A phenylalanine on a helix of the 8-oxo-dGTP diphosphatase from Negativicoccus succinicivorans marks this binding site, with an aspartate next door and largely hydrophobic strands nearby. Here we compare variants of an 88-residue minibinder against it. All structures and binding effects are computed estimates, and none has been tested experimentally.

Target sequence: MQRKQPRQRTMGMSVKAIIWHRGRILILQKNDRPGRHPWEFPGGGLEFGEDFAAALRREVREETGLAVEILGPVGLWNFRRHLGRPLTGVMFICRADTEEVTLSFEHLAYRWVRPEELAEYPLHASLRKALAQIRPAQLAQAAKLAQQLVGENK

Starting binder: MEAIIRALGREQPTSDDFFNFLAFYLVYRGIPNIEDPEDREFMFDMLERFIRQSIRNFEREGTPYSRRLADASRLLLRALRELHRQFQ

Predicted structure:
């Protein structure tokens, strides 16, 4: 059965997960063309019949092995695909209970980084643009909520 | 965001269904900021399709909360169609 390439059936809607664990967020290095390999957040396109939350949980599990608690949407990003179709994504703040990541073939590496360290990485241009649109207060609020939930679950 | 929770008659602010609705609302709010008219048109069409499917999903669940989300999504769909006409 072909489970591969559901992206072509999503037709322009996607999700990205800003996954928190112990004050750090997860970034993945793309396994794309040689010499580039930008960093991105986990995520991907919605499949037919999915909503954002289902797509987010599916993509995160496929790309990282993590199960996450979704804390809420925080922003958008827009870009045109290489071959013309526009893509809009919703970024969600999420929390993971573990830092153990199992990558798929789509990524070369992963890092758990503090938010202030993000500027040190060559992020995909669409994500850098989207992050600039997220209000700092929204990001700080999400970080506090994630930390409170970790403490409460202890 | 919390104002939207209160407008929906809350008590389940952390459910996936509510976050899905908020995501649609965020996309709707962002469409006017898309500079390319062809991209904007594509997004109007796609968002409408996803909202309509979401309404069906909420109605199939049938809980009181999901029915309120279906109603809110219908209002959003109406607003989306009005906004779309402004860009025609």

The binder's second helix lies across target Phe52 and the strands, while its third helix reaches target Met11, Met13 and Pro86. Each candidate is built on and compared with the baseline, the best design so far.

## Candidate 1: lysine at 20

What does p.Asn20Lys do in the binder's second helix?

Result: Predicted affinity falls. Binder Asn20 hydrogen-bonds to target Asp51 and the backbone of Phe52 and Ala53, whereas the lysine variant cannot be placed reliably. Lysine's charge might suit the aspartate, but its long side chain probably cannot reproduce the short amide's bonds.

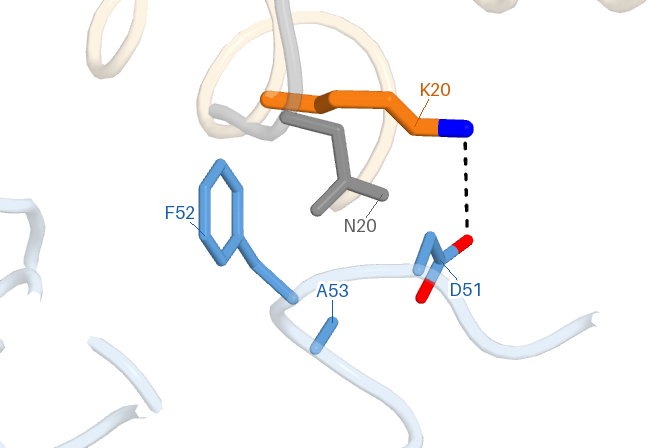
The p.Asn20Lys substitution, old side chain in gray and new in orange, with target Asp51, Phe52 and Ala53 in blue. Only one of the repeated predictions is pictured each time, with dashes for its possible hydrogen bonds; the text goes by what most predictions agree on, which may be fewer bonds.

## Candidate 2: isoleucine at 23

How does p.Ala23Ile fare, one turn along the helix?

Result: It is expected to hurt badly. The methyl group of binder Ala23 rests against target Phe52 and Val90. With isoleucine, no dependable binding arrangement emerges, suggesting too little room for a branched side chain.

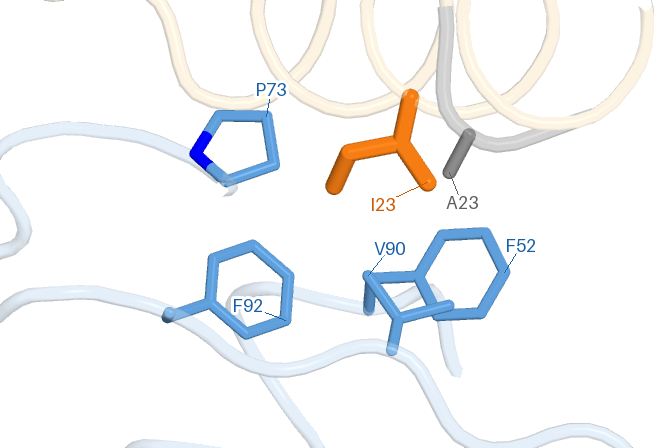
The p.Ala23Ile substitution beside target Phe52, Pro73, Val90 and Phe92.

## Candidate 3: two aromatics

What happens with p.Asp16Trp + p.Asn20Phe, both in the second helix?

Result: Predicted affinity falls sharply. Binder Asp16 normally touches target Ala53 and forms a salt bridge with Arg57. The rings remove both that negative charge and the amide of binder Asn20, and the binder's placement becomes uncertain. This pair alone cannot apportion the blame.

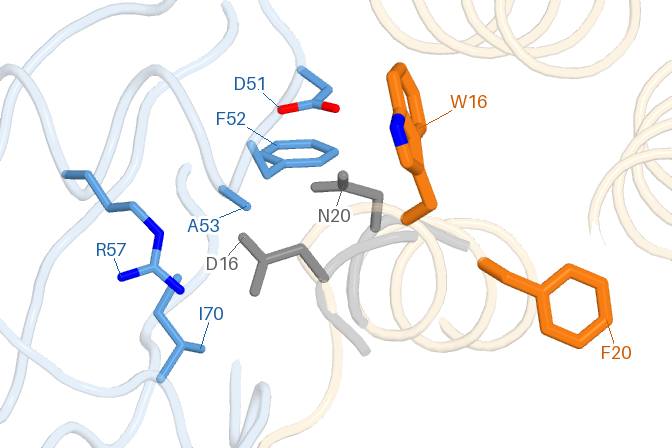
The p.Asp16Trp + p.Asn20Phe variant overlaid on the baseline pose, with target Asp51, Phe52, Ala53 and Arg57.

## Candidate 4: phenylalanine at 20

And p.Asn20Phe by itself?

Result: The fall in predicted affinity is again large, with no convincing complex. This substitution is damaging even with binder Asp16 intact, probably because a phenyl ring cannot replace the amide's hydrogen bonds.

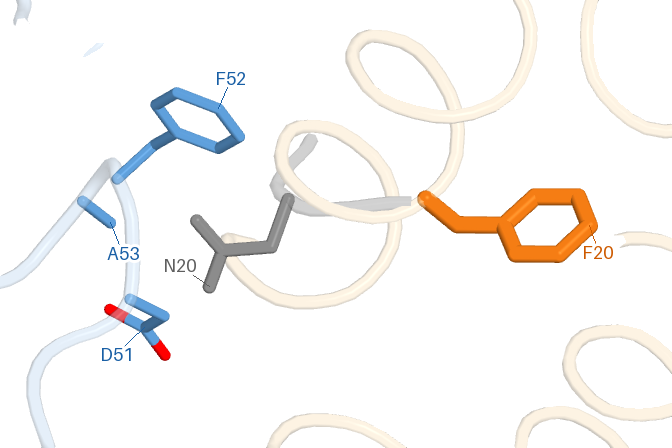
The p.Asn20Phe variant overlaid on the baseline pose, with target Asp51, Phe52 and Ala53.

## Candidate 5: leucine at 23

Does p.Ala23Leu suit the second helix?

Result: Predicted affinity falls steeply, and the binder has no well-defined position. Leucine branches farther from the backbone than isoleucine, so their shared problem against target Phe52 and Val90 is probably bulk.

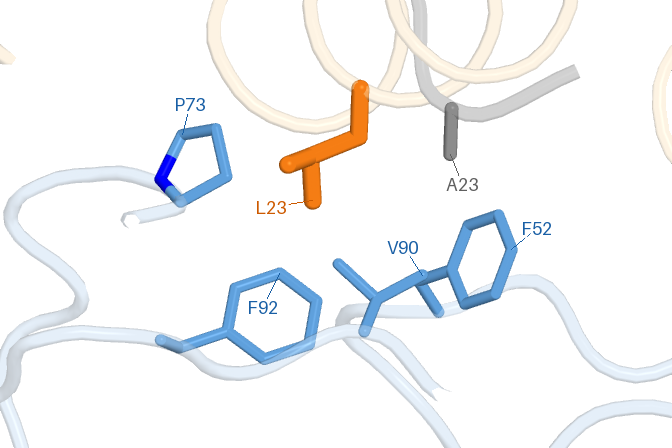
The p.Ala23Leu substitution beside target Phe52, Pro73, Val90 and Phe92.

## Candidate 6: leucine at 19

What follows from p.Phe19Leu in the same helix?

Result: Predicted affinity is about unchanged, and the baseline stays. Binder Phe19 spans target Ile70, Leu71, Gly72 and Pro73, while leucine keeps only Ile70. Elsewhere, contacts with target Thr88 and Gly12 disappear, as does a potentially repulsive approach of binder Asp17 to target Asp51. The ring's broad footprint seems dispensable.

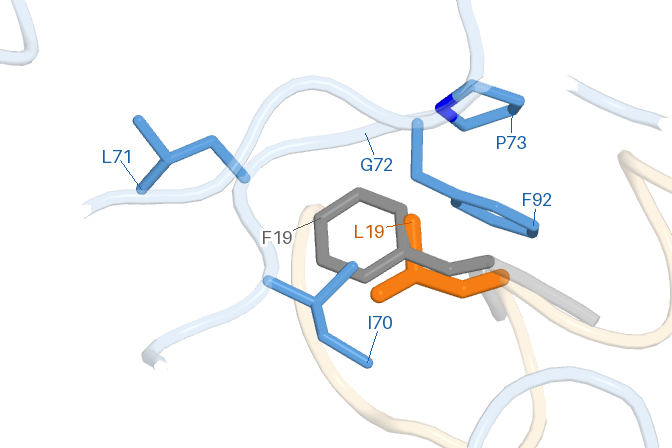
The p.Phe19Leu substitution with target Ile70 through Pro73 and Phe92.

## Candidate 7: histidine and tryptophan

How does the second helix take p.Asn20His + p.Leu22Trp?

Result: The pair is expected to hurt. Binder Leu22 ordinarily leans on target Pro73, but this variant's contacts are too uncertain to read. Histidine can form hydrogen bonds, though perhaps not with asparagine's geometry, and the bulky tryptophan may also contribute.

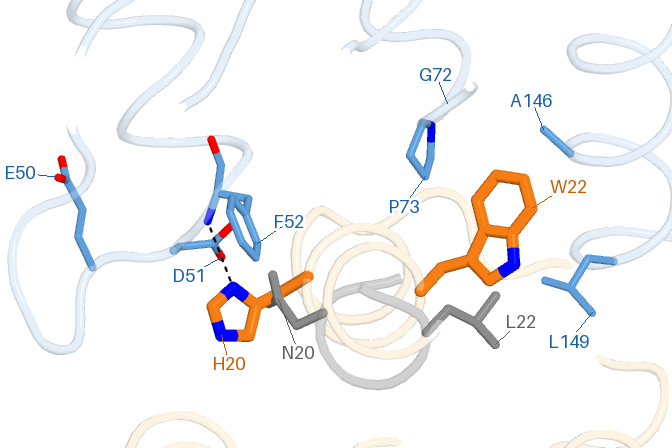
The p.Asn20His + p.Leu22Trp pair with target residues including Asp51, Phe52 and Pro73.

## Candidate 8: positions 1 and 23

What if an N-terminal change is included, as in p.Met1Glu + p.Ala23Ile?

Result: Predicted affinity falls far below the baseline, with no reliable placement. Binder Met1 has no consistent target contact to lose. Since p.Ala23Ile fares similarly alone, crowding near target Phe52 is the likely cause.

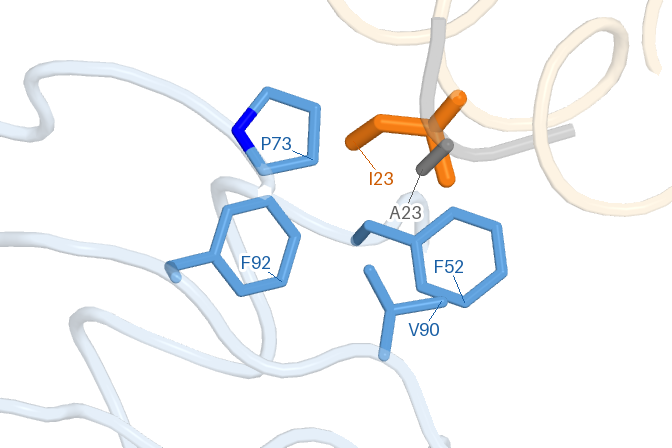
The p.Ala23Ile substitution in this pair, with target Phe52, Pro73, Val90 and Phe92.

## Candidate 9: isoleucine at 20

Where does p.Asn20Ile leave the binder?

Result: Modeled affinity falls heavily, and the bound arrangement is unclear. Isoleucine is nearer to asparagine in size than phenylalanine is, but it likewise offers no side-chain hydrogen bonds to target Asp51 or the adjoining backbone.

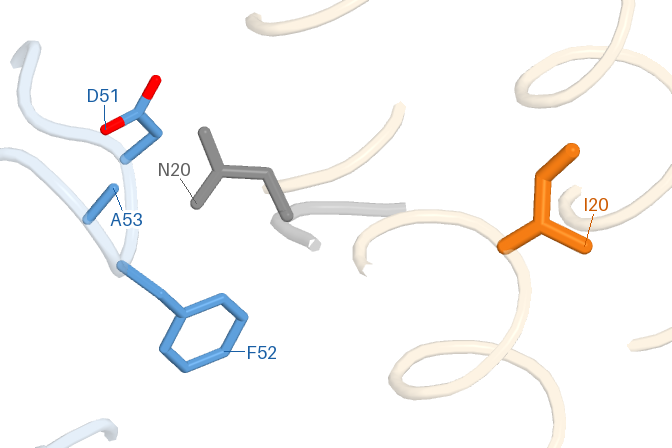
The p.Asn20Ile variant overlaid on the baseline pose, with target Asp51, Phe52 and Ala53.

## Candidate 10: alanine at 46

What does p.Met46Ala do in the third helix?

Result: Predicted affinity rises, making this the new baseline. Binder Met46 lies against target Met11, whereas alanine only grazes Met11 and Met13. The binder shifts, and its Leu26 leaves target Leu76. Lost contacts do not explain the gain, though a shorter side chain may let the helices settle better.

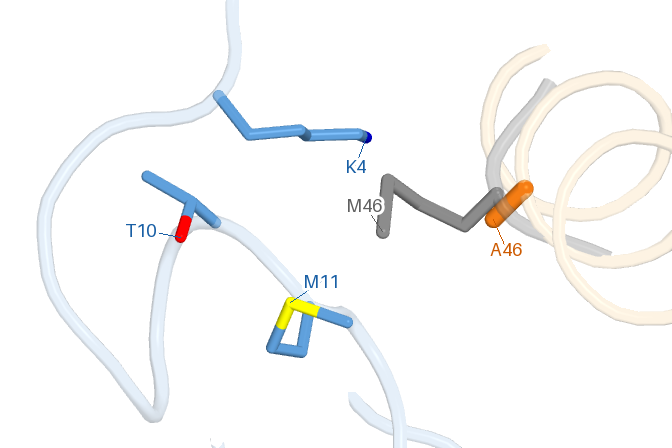
The p.Met46Ala substitution near target Lys4, Thr10 and Met11.

## Candidate 11: positions 19 and 22

Back in the second helix, how does p.Phe19Ala + p.Leu22Asn fare?

Result: The pair is expected to help, and both join the baseline. Binder Ala19 only brushes the target surface the ring covered, while Asn22 keeps leucine's contact with target Pro73. As the binder shifts, its Ala23, Leu26 and Phe50 pick up target Phe92, Gly75 and Asp51, respectively, and its Phe24 eases off target Phe52. This reseating may explain the gain, but neither substitution can be credited alone.

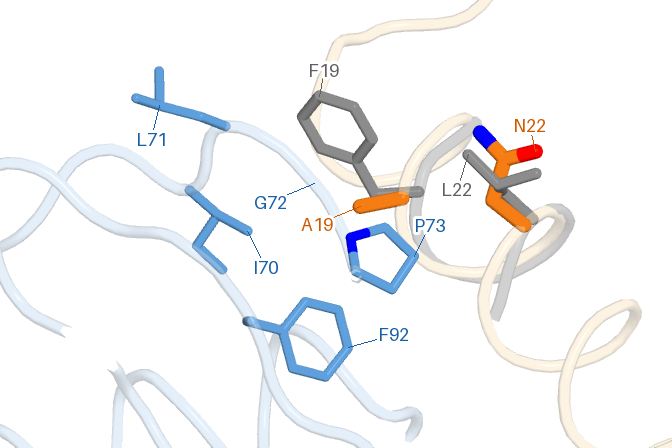
The p.Phe19Ala + p.Leu22Asn pair with target Ile70 through Pro73 and Phe92.

## Candidate 12: alanine at 24

What about p.Phe24Ala, also in the second helix?

Result: Predicted affinity rises, and the substitution is carried forward. Both side chains merely skim target Phe52, but binder Thr14 now meets target Leu71, and binder Ala23 reaches target Pro73. Removing an underused ring may allow a closer fit elsewhere.

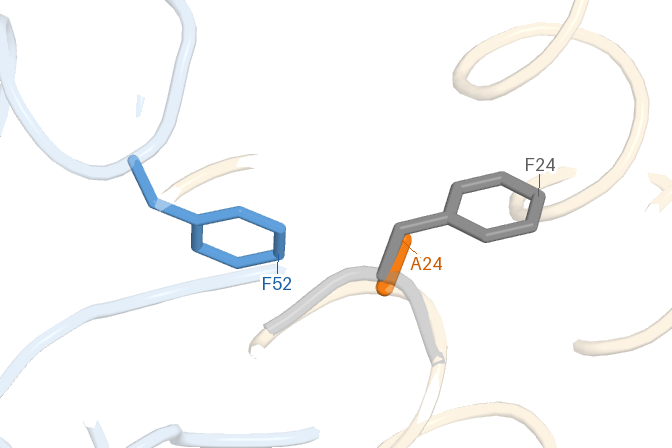
The p.Phe24Ala substitution beside target Phe52.

## Candidate 13: tryptophan at 20

How does this baseline respond to p.Asn20Trp?

Result: Expected affinity falls sharply. In the baseline, binder Asn20 still bonds to target Asp51 and the backbone of Phe52 and Ala53. Tryptophan yields no trustworthy complex, presumably because its large ring cannot fit that network.

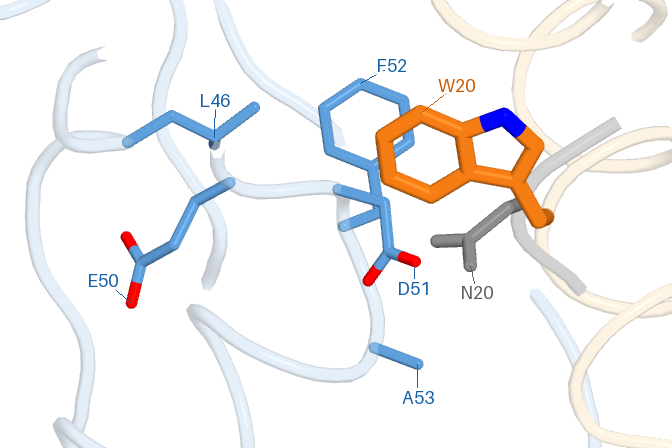
The p.Asn20Trp substitution with target Leu46 and Glu50 through Ala53.

## Candidate 14: positions 24 and 26

What comes of p.Ala24Arg + p.Leu26Ile in the second helix?

Result: Together they are expected to hurt greatly. The binder adopts a different pose, in which Arg24 has no stable partner, lacking even alanine's light touch on target Phe52. Binder Ile26 extends leucine's contact with target Pro73 to Val74, Gly75 and Leu76. The rearrangement may cost more than this packing returns, but the two effects cannot be separated.

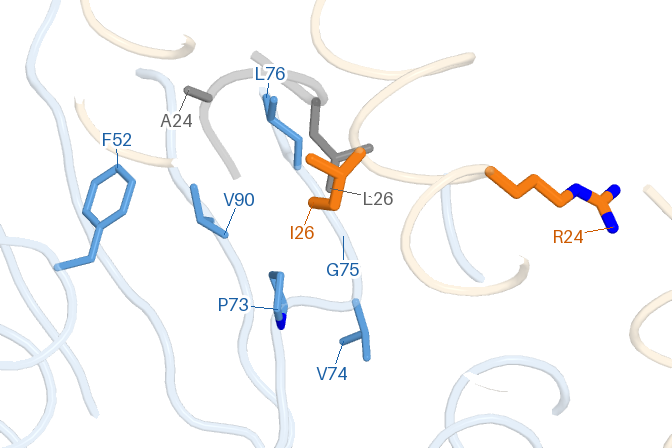
The p.Ala24Arg + p.Leu26Ile pair with target Phe52, Pro73 through Leu76, and Val90.

## Candidate 15: two aspartates

What is the effect of p.Asp36Glu + p.Asp39Leu, in a binder loop and the third helix?

Result: Predicted affinity falls by a wide margin. Both binder aspartates form salt bridges with target Arg80. Glu36 preserves one, while Leu39 touches target Arg80 and Pro86 but carries no charge. Losing the second bridge is a plausible cause, although neither substitution is tested alone.

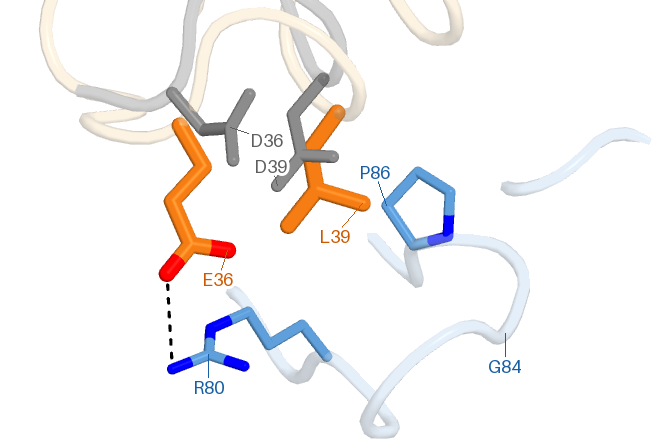
The p.Asp36Glu + p.Asp39Leu pair with target Arg80, Gly84 and Pro86.

## What the target wants

Candidate 12 is the best overall, carrying p.Phe19Ala + p.Leu22Asn + p.Phe24Ala + p.Met46Ala. Its predicted affinity is far above the starting design's, and its interface is modeled with confidence.

Final binder: MEAIIRALGREQPTSDDFANFNAAYLVYRGIPNIEDPEDREFMFDALERFIRQSIRNFEREGTPYSRRLADASRLLLRALRELHRQFQ

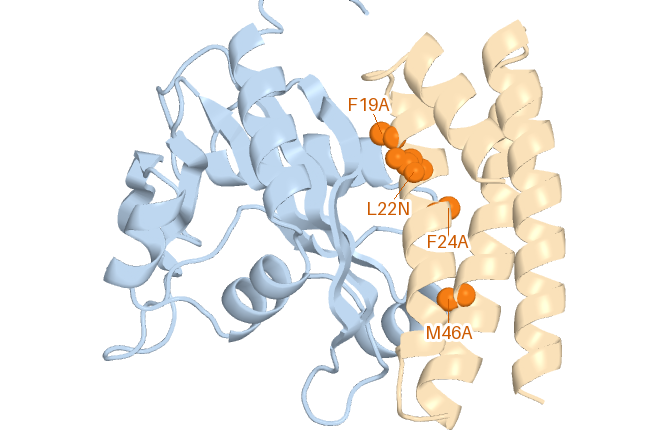
The final complex, with the target in pale blue, the binder in pale orange and the substituted side chains as orange spheres.

The predictions favor asparagine at binder position 20, hydrogen-bonded to target Asp51 and the neighboring backbone, and alanine at 23, tucked against target Phe52, Pro73 and Phe92. They also favor keeping the binder's acidic residues, Asp16 facing target Arg57, and Asp36 and Asp39 facing target Arg80, though that evidence comes from paired substitutions. Binder Leu26, Val27, Phe42, Met43 and Phe50 supply hydrophobic packing whose individual value is untested.

Around this core, the predictions prefer alanine to the original bulky residues at binder positions 24 and 46, and favor Ala19 together with Asn22. They argue against replacing Asn20, enlarging Ala23 or, more tentatively, trading a salt bridge for a hydrophobic contact.